Researcher: How does a nanobody grip a surface where acidic side chains lie beside a largely nonpolar patch? That is the problem posed by this site on a DUF1877 domain-containing protein from Tsukamurella.

The target is: MSVIACYYRLAPAEYAALYDAGFDPDAWDENADRLEAEGRSVDIDQAHEALEAVLRAQGTAVPVVYAGRPVEDTEIGYGPIMLIPPHEVEAAAAALEARPAEAVITRETVRAAAGIGPVDDWSSADGLDYLRSAHSCLRTLYGAAHRSRQLVVLIMQ

The starting nanobody, numbered sequentially rather than by an antibody scheme, is: QVQLVESGGGLVQAGGSLRLSCAASGSTSSLYTMGWYRQAPGKQRDFLAVIRIYGITKYADSVKGRFTISRDNAKNTAYLQMNSLKVEDTAVYYCAARPFGTTVFDYWGQGTQVTVSS

This is the structural model for those sequences.
Amino acid sequence: MSVIACYYRLAPAEYAALYDAGFDPDAWDENADRLEAEGRSVDIDQAHEALEAVLRAQGTAVPVVYAGRPVEDTEIGYGPIMLIPPHEVEAAAAALEARPAEAVITRETVRAAAGIGPVDDWSSADGLDYLRSAHSCLRTLYGAAHRSRQLVVLIMQ
Amino acid sequence: QVQLVESGGGLVQAGGSLRLSCAASGSTSSLYTMGWYRQAPGKQRDFLAVIRIYGITKYADSVKGRFTISRDNAKNTAYLQMNSLKVEDTAVYYCAARPFGTTVFDYWGQGTQVTVSS
Repeated sequence: MSVIACYYRLAPAEYAALYDAGFDPDAWDENADRLEAEGRSVDIDQAHEALEAVLRAQGTAVPVVYAGRPVEDTEIGYGPIMLIPPHEVEAAAAALEARPAEAVITRETVRAAAGIGPVDDWSSADGLDYLRSAHSCLRTLYGAAHRSRQLVVLIMQ
Repeated sequence: QVQLVESGGGLVQAGGSLRLSCAASGSTSSLYTMGWYRQAPGKQRDFLAVIRIYGITKYADSVKGRFTISRDNAKNTAYLQMNSLKVEDTAVYYCAARPFGTTVFDYWGQGTQVTVSS
């Protein structure tokens, strides 16, 4: 089963409006389209499981990939919307800034992702580039969210 | 800098099939998602299908079951197999691509005409 992870940064007031409206799926779709058009989202494709494994093996204590708390009654795609509040965004941003993607994701460290799809050989140039790109996209997303005092929502779909 | 070139368009009778190709050239190492859109005269450009680097696909409801998107990563090429064609499928078909992490298509082909006659 192939699942993709998408992250959206938004102001607390924007989130409150969606929450007060009950997270109507049509309303969420319209807001997601707008946030995407404004450059306020990243899509790390299927990289989430392997990246999580590498980060955990490296001792990263702060949730980055599988982060946030489930929002009740918001089953969109493969589970509820996950809310990552501003103080957790700050922690994730700091964790991602502490080391560049190339230091975190190496031929050696990707052994923790062995057997995790969708890449057959994570130590290949393509495998390394895929995970490094995912790391960099998350670093940029969380960094921008933190600087703008925003929260992040994670959608698994 | 990426260039996308569509091919395979043409005239076909209703009920027939066509296969479109989209060859990517230039700085293609970052093209993780490719898709197909179409635009009929006087209408907005419509989403048809998208395929990700490792094979996840999504289709518009209007073409589900009739159209199949695929890709050959070694050739940096995406394909759209169109079966059971209808007159309303007449349009210019555009290939699109976007790099990893982005959620909006940045690269577009020039389009290829598909005309379905009754």

Modeller: Every structure and outcome here is predicted by a model, not measured. Each round is compared with the template, the best design so far.

Researcher: Round one is R52I. In the binder's CDR2, R52 rests against target I4 and forms salt bridges with D43 and D45.

Modeller: It ranks far lower, and no reliable pose emerges. Isoleucine is nonpolar, so it probably leaves those carboxylates without a partner.

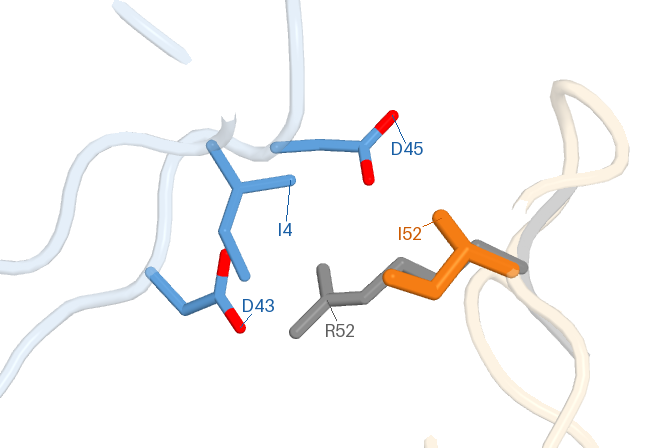
R52I laid onto the template's pose, with the old side chain gray, the new one orange and target I4, D43 and D45 blue. These views use one predicted model apiece and draw its polar contacts as dashes; the text counts only contacts that most of the models share.

Researcher: What about Y32N/I53Q/I56F? Binder Y32 leans on target Y130, I53 grazes target D45 and Y130, and I56 meets target S2 and Q46.

Modeller: The combination ranks lower. N32 only skims target D45 and Y130, while Q53 settles against Y130 and F56 adds target I4. Binder R52 and Y54 gain packing with target D45 and W122, respectively. These gains don't explain the decline, and no replacement can be singled out.

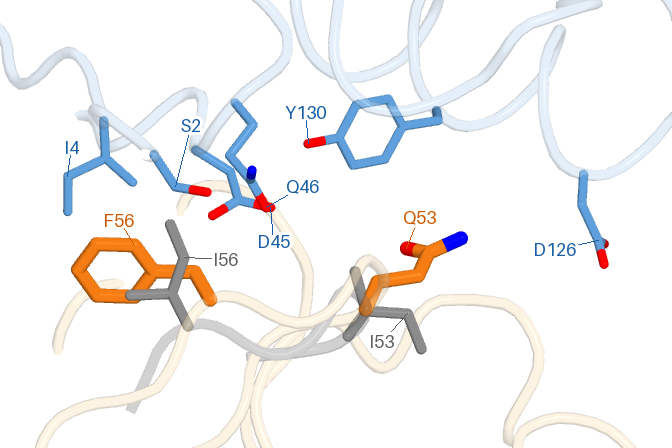
I56F and I53Q with target S2, I4, Q46 and Y130.

Researcher: And G101R, in CDR3? The glycine's backbone hydrogen-bonds to the backbone of target D43.

Modeller: That is computed to be strongly unfavorable. The nanobody has no convincing placement, perhaps because such close backbone pairing leaves little room for a side chain.

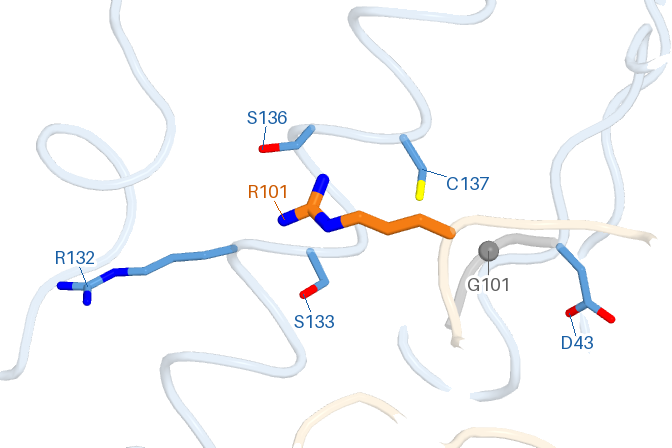
G101R laid onto the template's pose, near target D43, S133 and C137.

Researcher: Y54R changes a CDR2 tyrosine lying against target P118, V119 and Y130.

Modeller: This one ranks far lower, with its pose uncertain. A flexible, charged side chain is probably a poor substitute for a ring on that nonpolar surface.

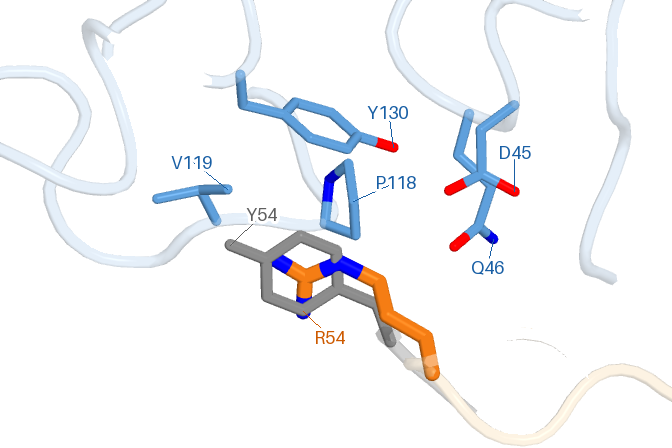
Y54R with target P118, V119 and Y130.

Researcher: What does G101D do, at the glycine paired with target D43?

Modeller: It ranks lower and yields no trustworthy complex. Aspartate may crowd the backbone pairing, and it brings negative charge toward an acidic strand.

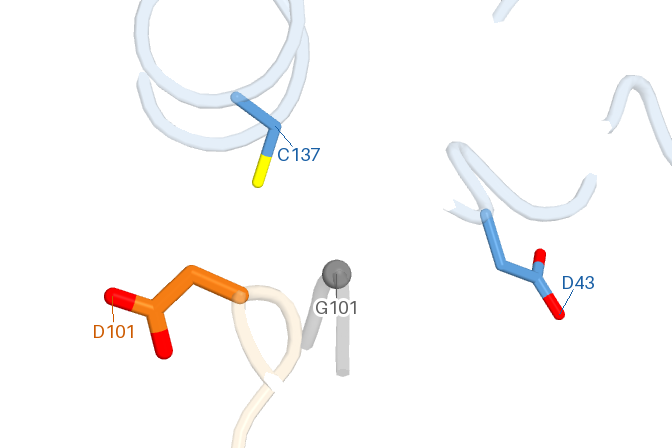
G101D with target D43 and C137.

Researcher: Y54V puts valine where the ring meets target P118, V119 and Y130.

Modeller: The replacement is computed to be very unfavorable, leaving the binding mode unresolved. Together with the arginine result, this suggests that the ring's breadth and shape matter, beyond simple hydrophobicity.

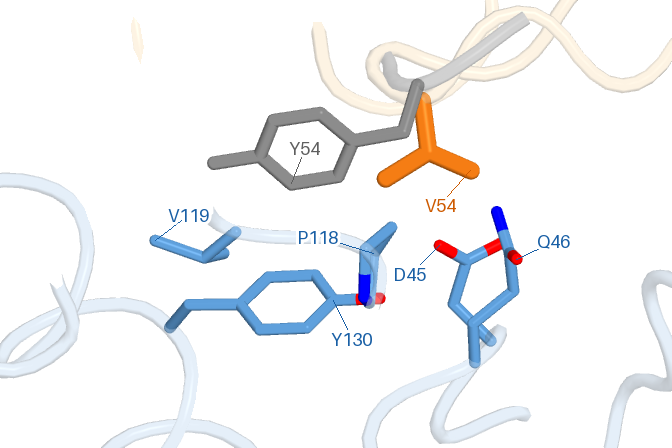
Y54V laid onto the template's pose, beside target P118, V119 and Y130.

Researcher: Consider Y32E/R98H/T102S. Binder Y32 contacts target Y130, R98 forms a salt bridge with target D43, and T102 brushes that same aspartate.

Modeller: Together they rank far lower, without a dependable pose. Adding an acid and removing an arginine plausibly works against this acidic site, though the individual effects can't be separated.

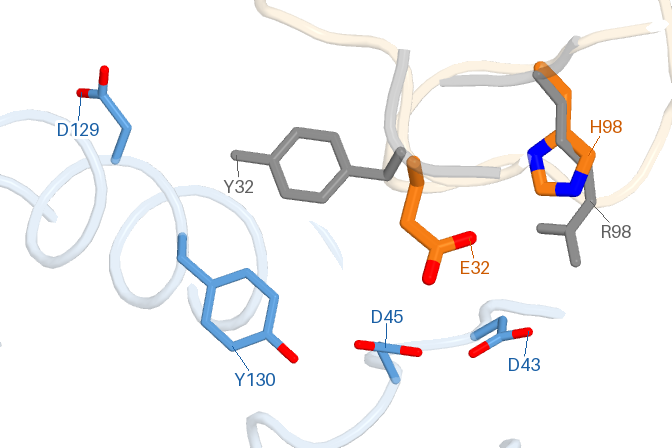
Y32E and R98H laid onto the template's pose, with target D43, D45, D129 and Y130.

Researcher: How about R52K/G101Y/T103N? R52 bridges to target D43 and D45, G101 pairs with the D43 backbone, and T103 touches target E36 and hydrogen-bonds to S41.

Modeller: That set also ranks far lower, and its contacts can't be assigned reliably. Lysine keeps the charge, so a bulky residue at 101 is a natural suspect, but any of the replacements could contribute.

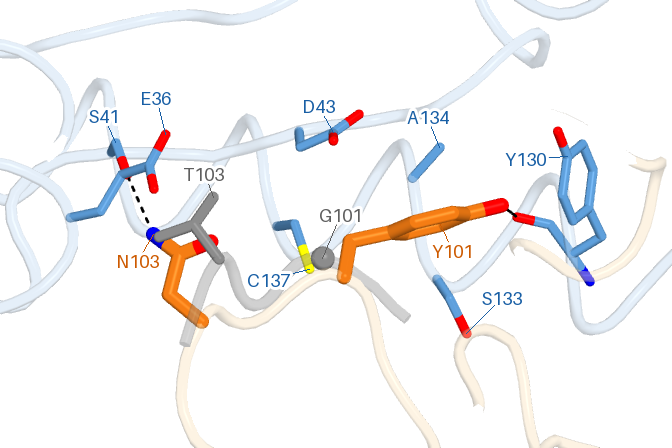
G101Y and T103N with target E36, S41, D43 and C137.

Researcher: Y32S removes the CDR1 ring that sits against target Y130.

Modeller: It ranks higher and becomes the template. Serine makes no lasting contact, but binder Y54 now reaches target W122, and binder T103 meets target D43. The benefit may be indirect, with the other loops settling differently.

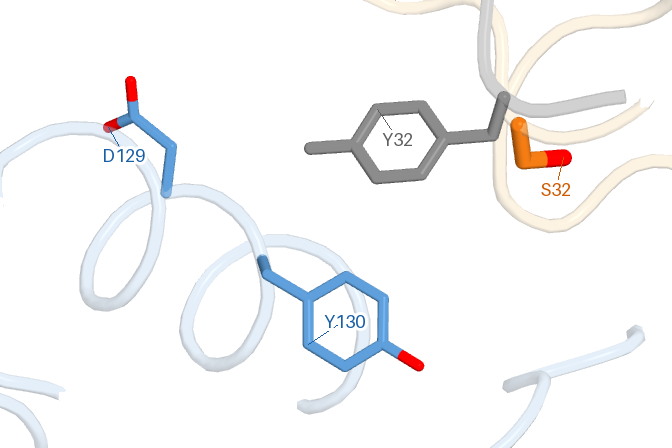
Y32S with target D129 and Y130.

Researcher: What of F100V? In CDR3, F100 nestles among target I44, Y130, S133, A134 and C137.

Modeller: The ranking is essentially unchanged, so the template stays. Valine loses I44 and C137. Meanwhile binder S29 hydrogen-bonds to target D129, and binder S32 and R52 press against target D45, which may compensate.

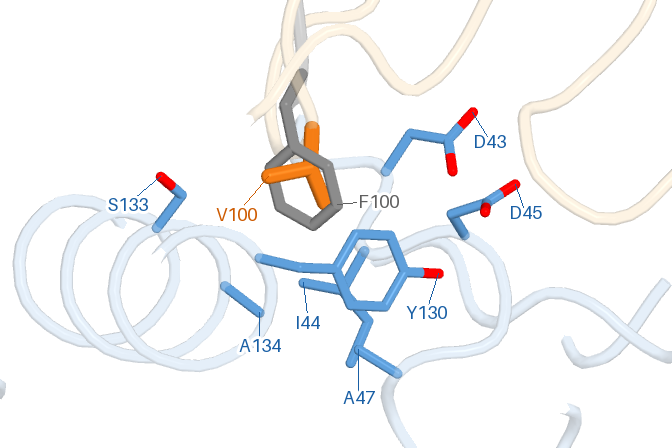
F100V with target I44, Y130, S133 and A134.

Researcher: And F100M, replacing the same ring in that patch?

Modeller: It ranks about level and isn't kept. Methionine retains the ring's partners except C137, so a flexible nonpolar chain seems adequate. Binder T103 switches its hydrogen bond from target S41 to E36, while binder V104 loses its packing against E36.

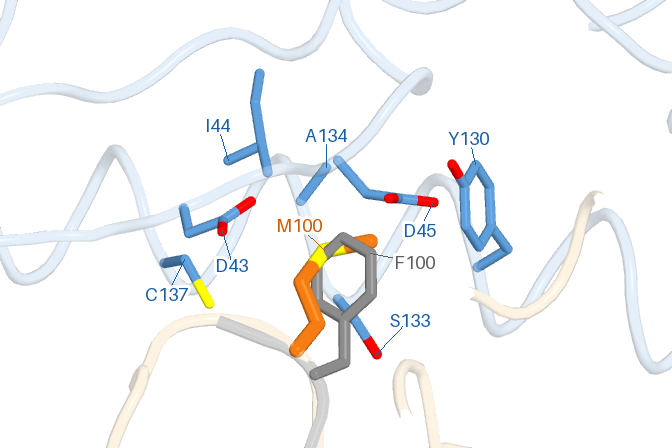
F100M with target I44, Y130, S133, A134 and C137.

Researcher: V104Q changes the CDR3 valine resting on target E36.

Modeller: This is computed to be favorable, and Q104 joins S32 in the template. Glutamine only brushes target E36 and A37. A polar amide may suit that acidic edge better, though no new bond accounts for the gain.

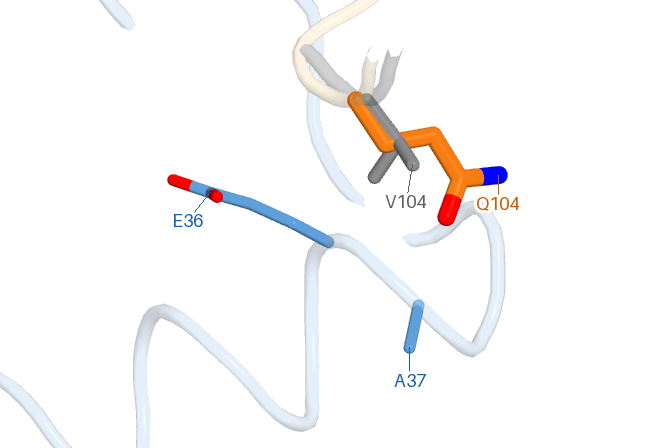
V104Q with target E36 and A37.

Researcher: What happens with G101L, where glycine bonds to the target's D43 backbone?

Modeller: The design ranks far lower. Leucine reaches target C137 and binder F100 gains target D45, but the backbone hydrogen bond disappears, as does the bond from binder T103 to target S41. Extra packing apparently can't make up for them.

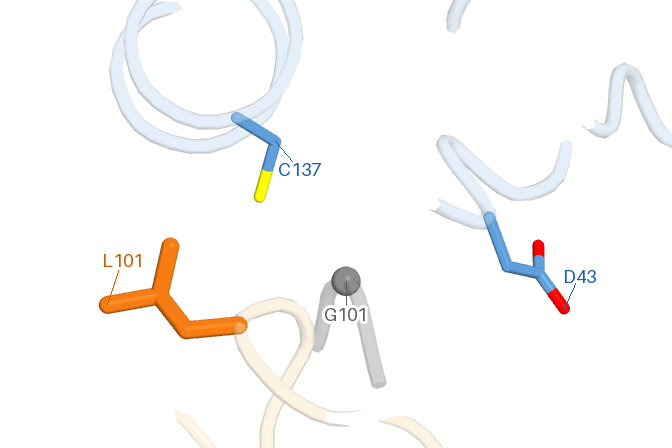
G101L with target D43 and C137.

Researcher: T102N alters a CDR3 residue in glancing contact with target D43.

Modeller: It ranks about the same, and threonine stays. Asparagine is just as peripheral, which probably explains the indifference.

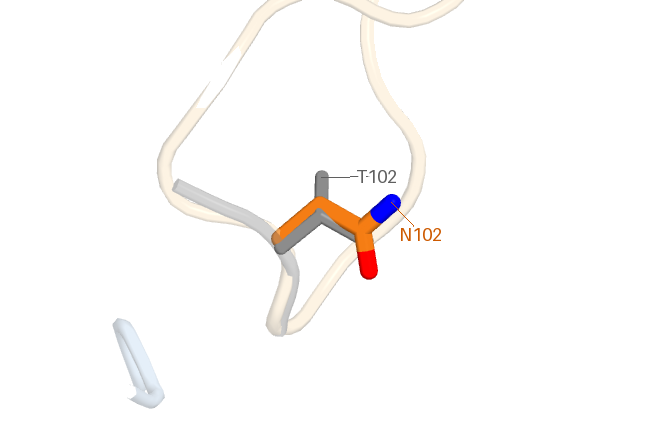
T102N, with no target residue near enough to draw.

Researcher: Take R52Y/P99R/G101A. R52 engages target I4, D43 and D45, P99 has no persistent partner, and G101 pairs with the D43 backbone.

Modeller: The trio is computed to be highly unfavorable, with no credible pose. Lost salt bridges, lost proline rigidity or crowding at 101 could each be responsible.

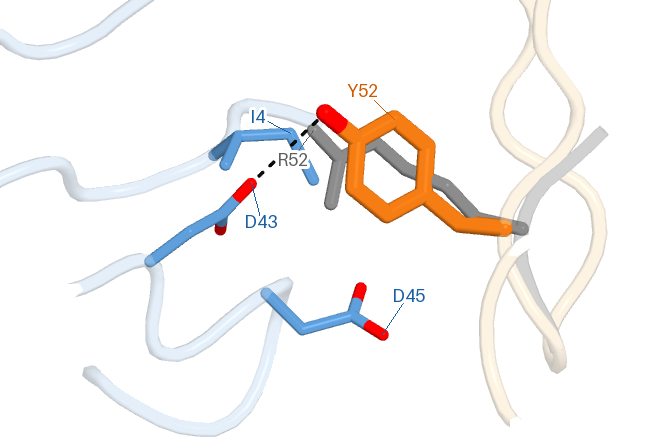
R52Y with target I4, D43 and D45.

Researcher: And T28I/S32Y/F100M? In CDR1, neither T28 nor S32 holds a steady contact, while F100 sits among target I44, Y130, S133, A134 and C137.

Modeller: This ranks higher and becomes the template. I28 lies against target D126, and M100 keeps all the phenylalanine's partners. The restored Y32 rests on target Y130 and hydrogen-bonds to its backbone, while binder T103 loses its bond to target S41. The added CDR1 contacts may help, but no replacement earns the credit alone. Since removing Y32 helps in an earlier round, its value may depend on its neighbours.

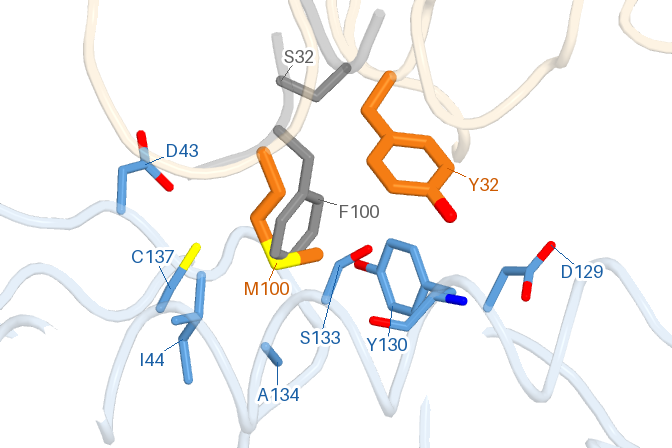
F100M and S32Y with target I44, Y130, S133, A134 and C137.

Researcher: How does G101L fare in this template, where glycine still pairs with target D43?

Modeller: Again it ranks far lower. Leucine trades the backbone bond for contact with target C137. Binder Y32 and T103 gain hydrogen bonds to the backbones of target D129 and E36, respectively, but these seem unable to replace the pairing.

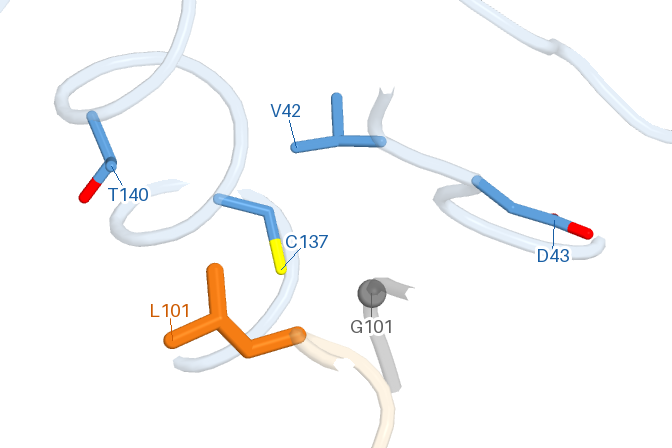
G101L with target V42, D43, C137 and T140.

Researcher: Which design is best overall?

Modeller: The one carrying T28I/F100M/V104Q, with position 32 back to tyrosine. It ranks far higher than the start, and its interface is predicted with confidence.

Its sequence is: QVQLVESGGGLVQAGGSLRLSCAASGSISSLYTMGWYRQAPGKQRDFLAVIRIYGITKYADSVKGRFTISRDNAKNTAYLQMNSLKVEDTAVYYCAARPMGTTQFDYWGQGTQVTVSS

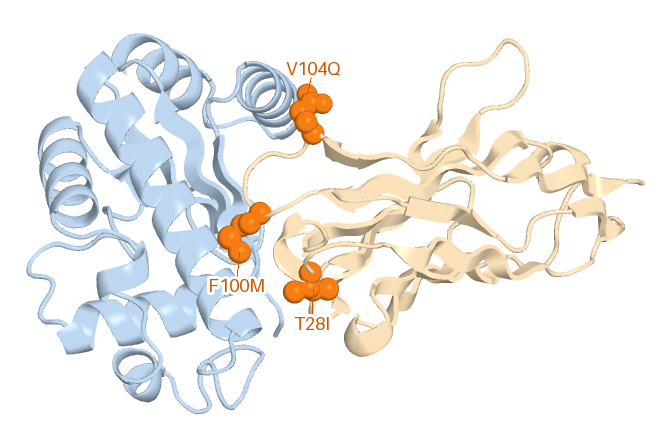
The final complex, with the target pale blue, the binder pale orange and side chains that differ from the start as orange spheres.

Researcher: So what does this target want from a binder?

Modeller: The predictions favor arginine at binder position 52 to pair with target D43 and D45, tyrosine at 54 to cover target P118, V119, W122 and Y130, and glycine at 101 for backbone pairing with D43. Position 100 suits a nonpolar side chain, with phenylalanine, methionine and valine ranking alike.

Around that core, they favor glutamine over valine at 104, and I28 with Y32 when accompanied by M100. They argue against stripping the charge from 52, removing the ring from 54 or placing a side chain at 101, even when it adds contacts.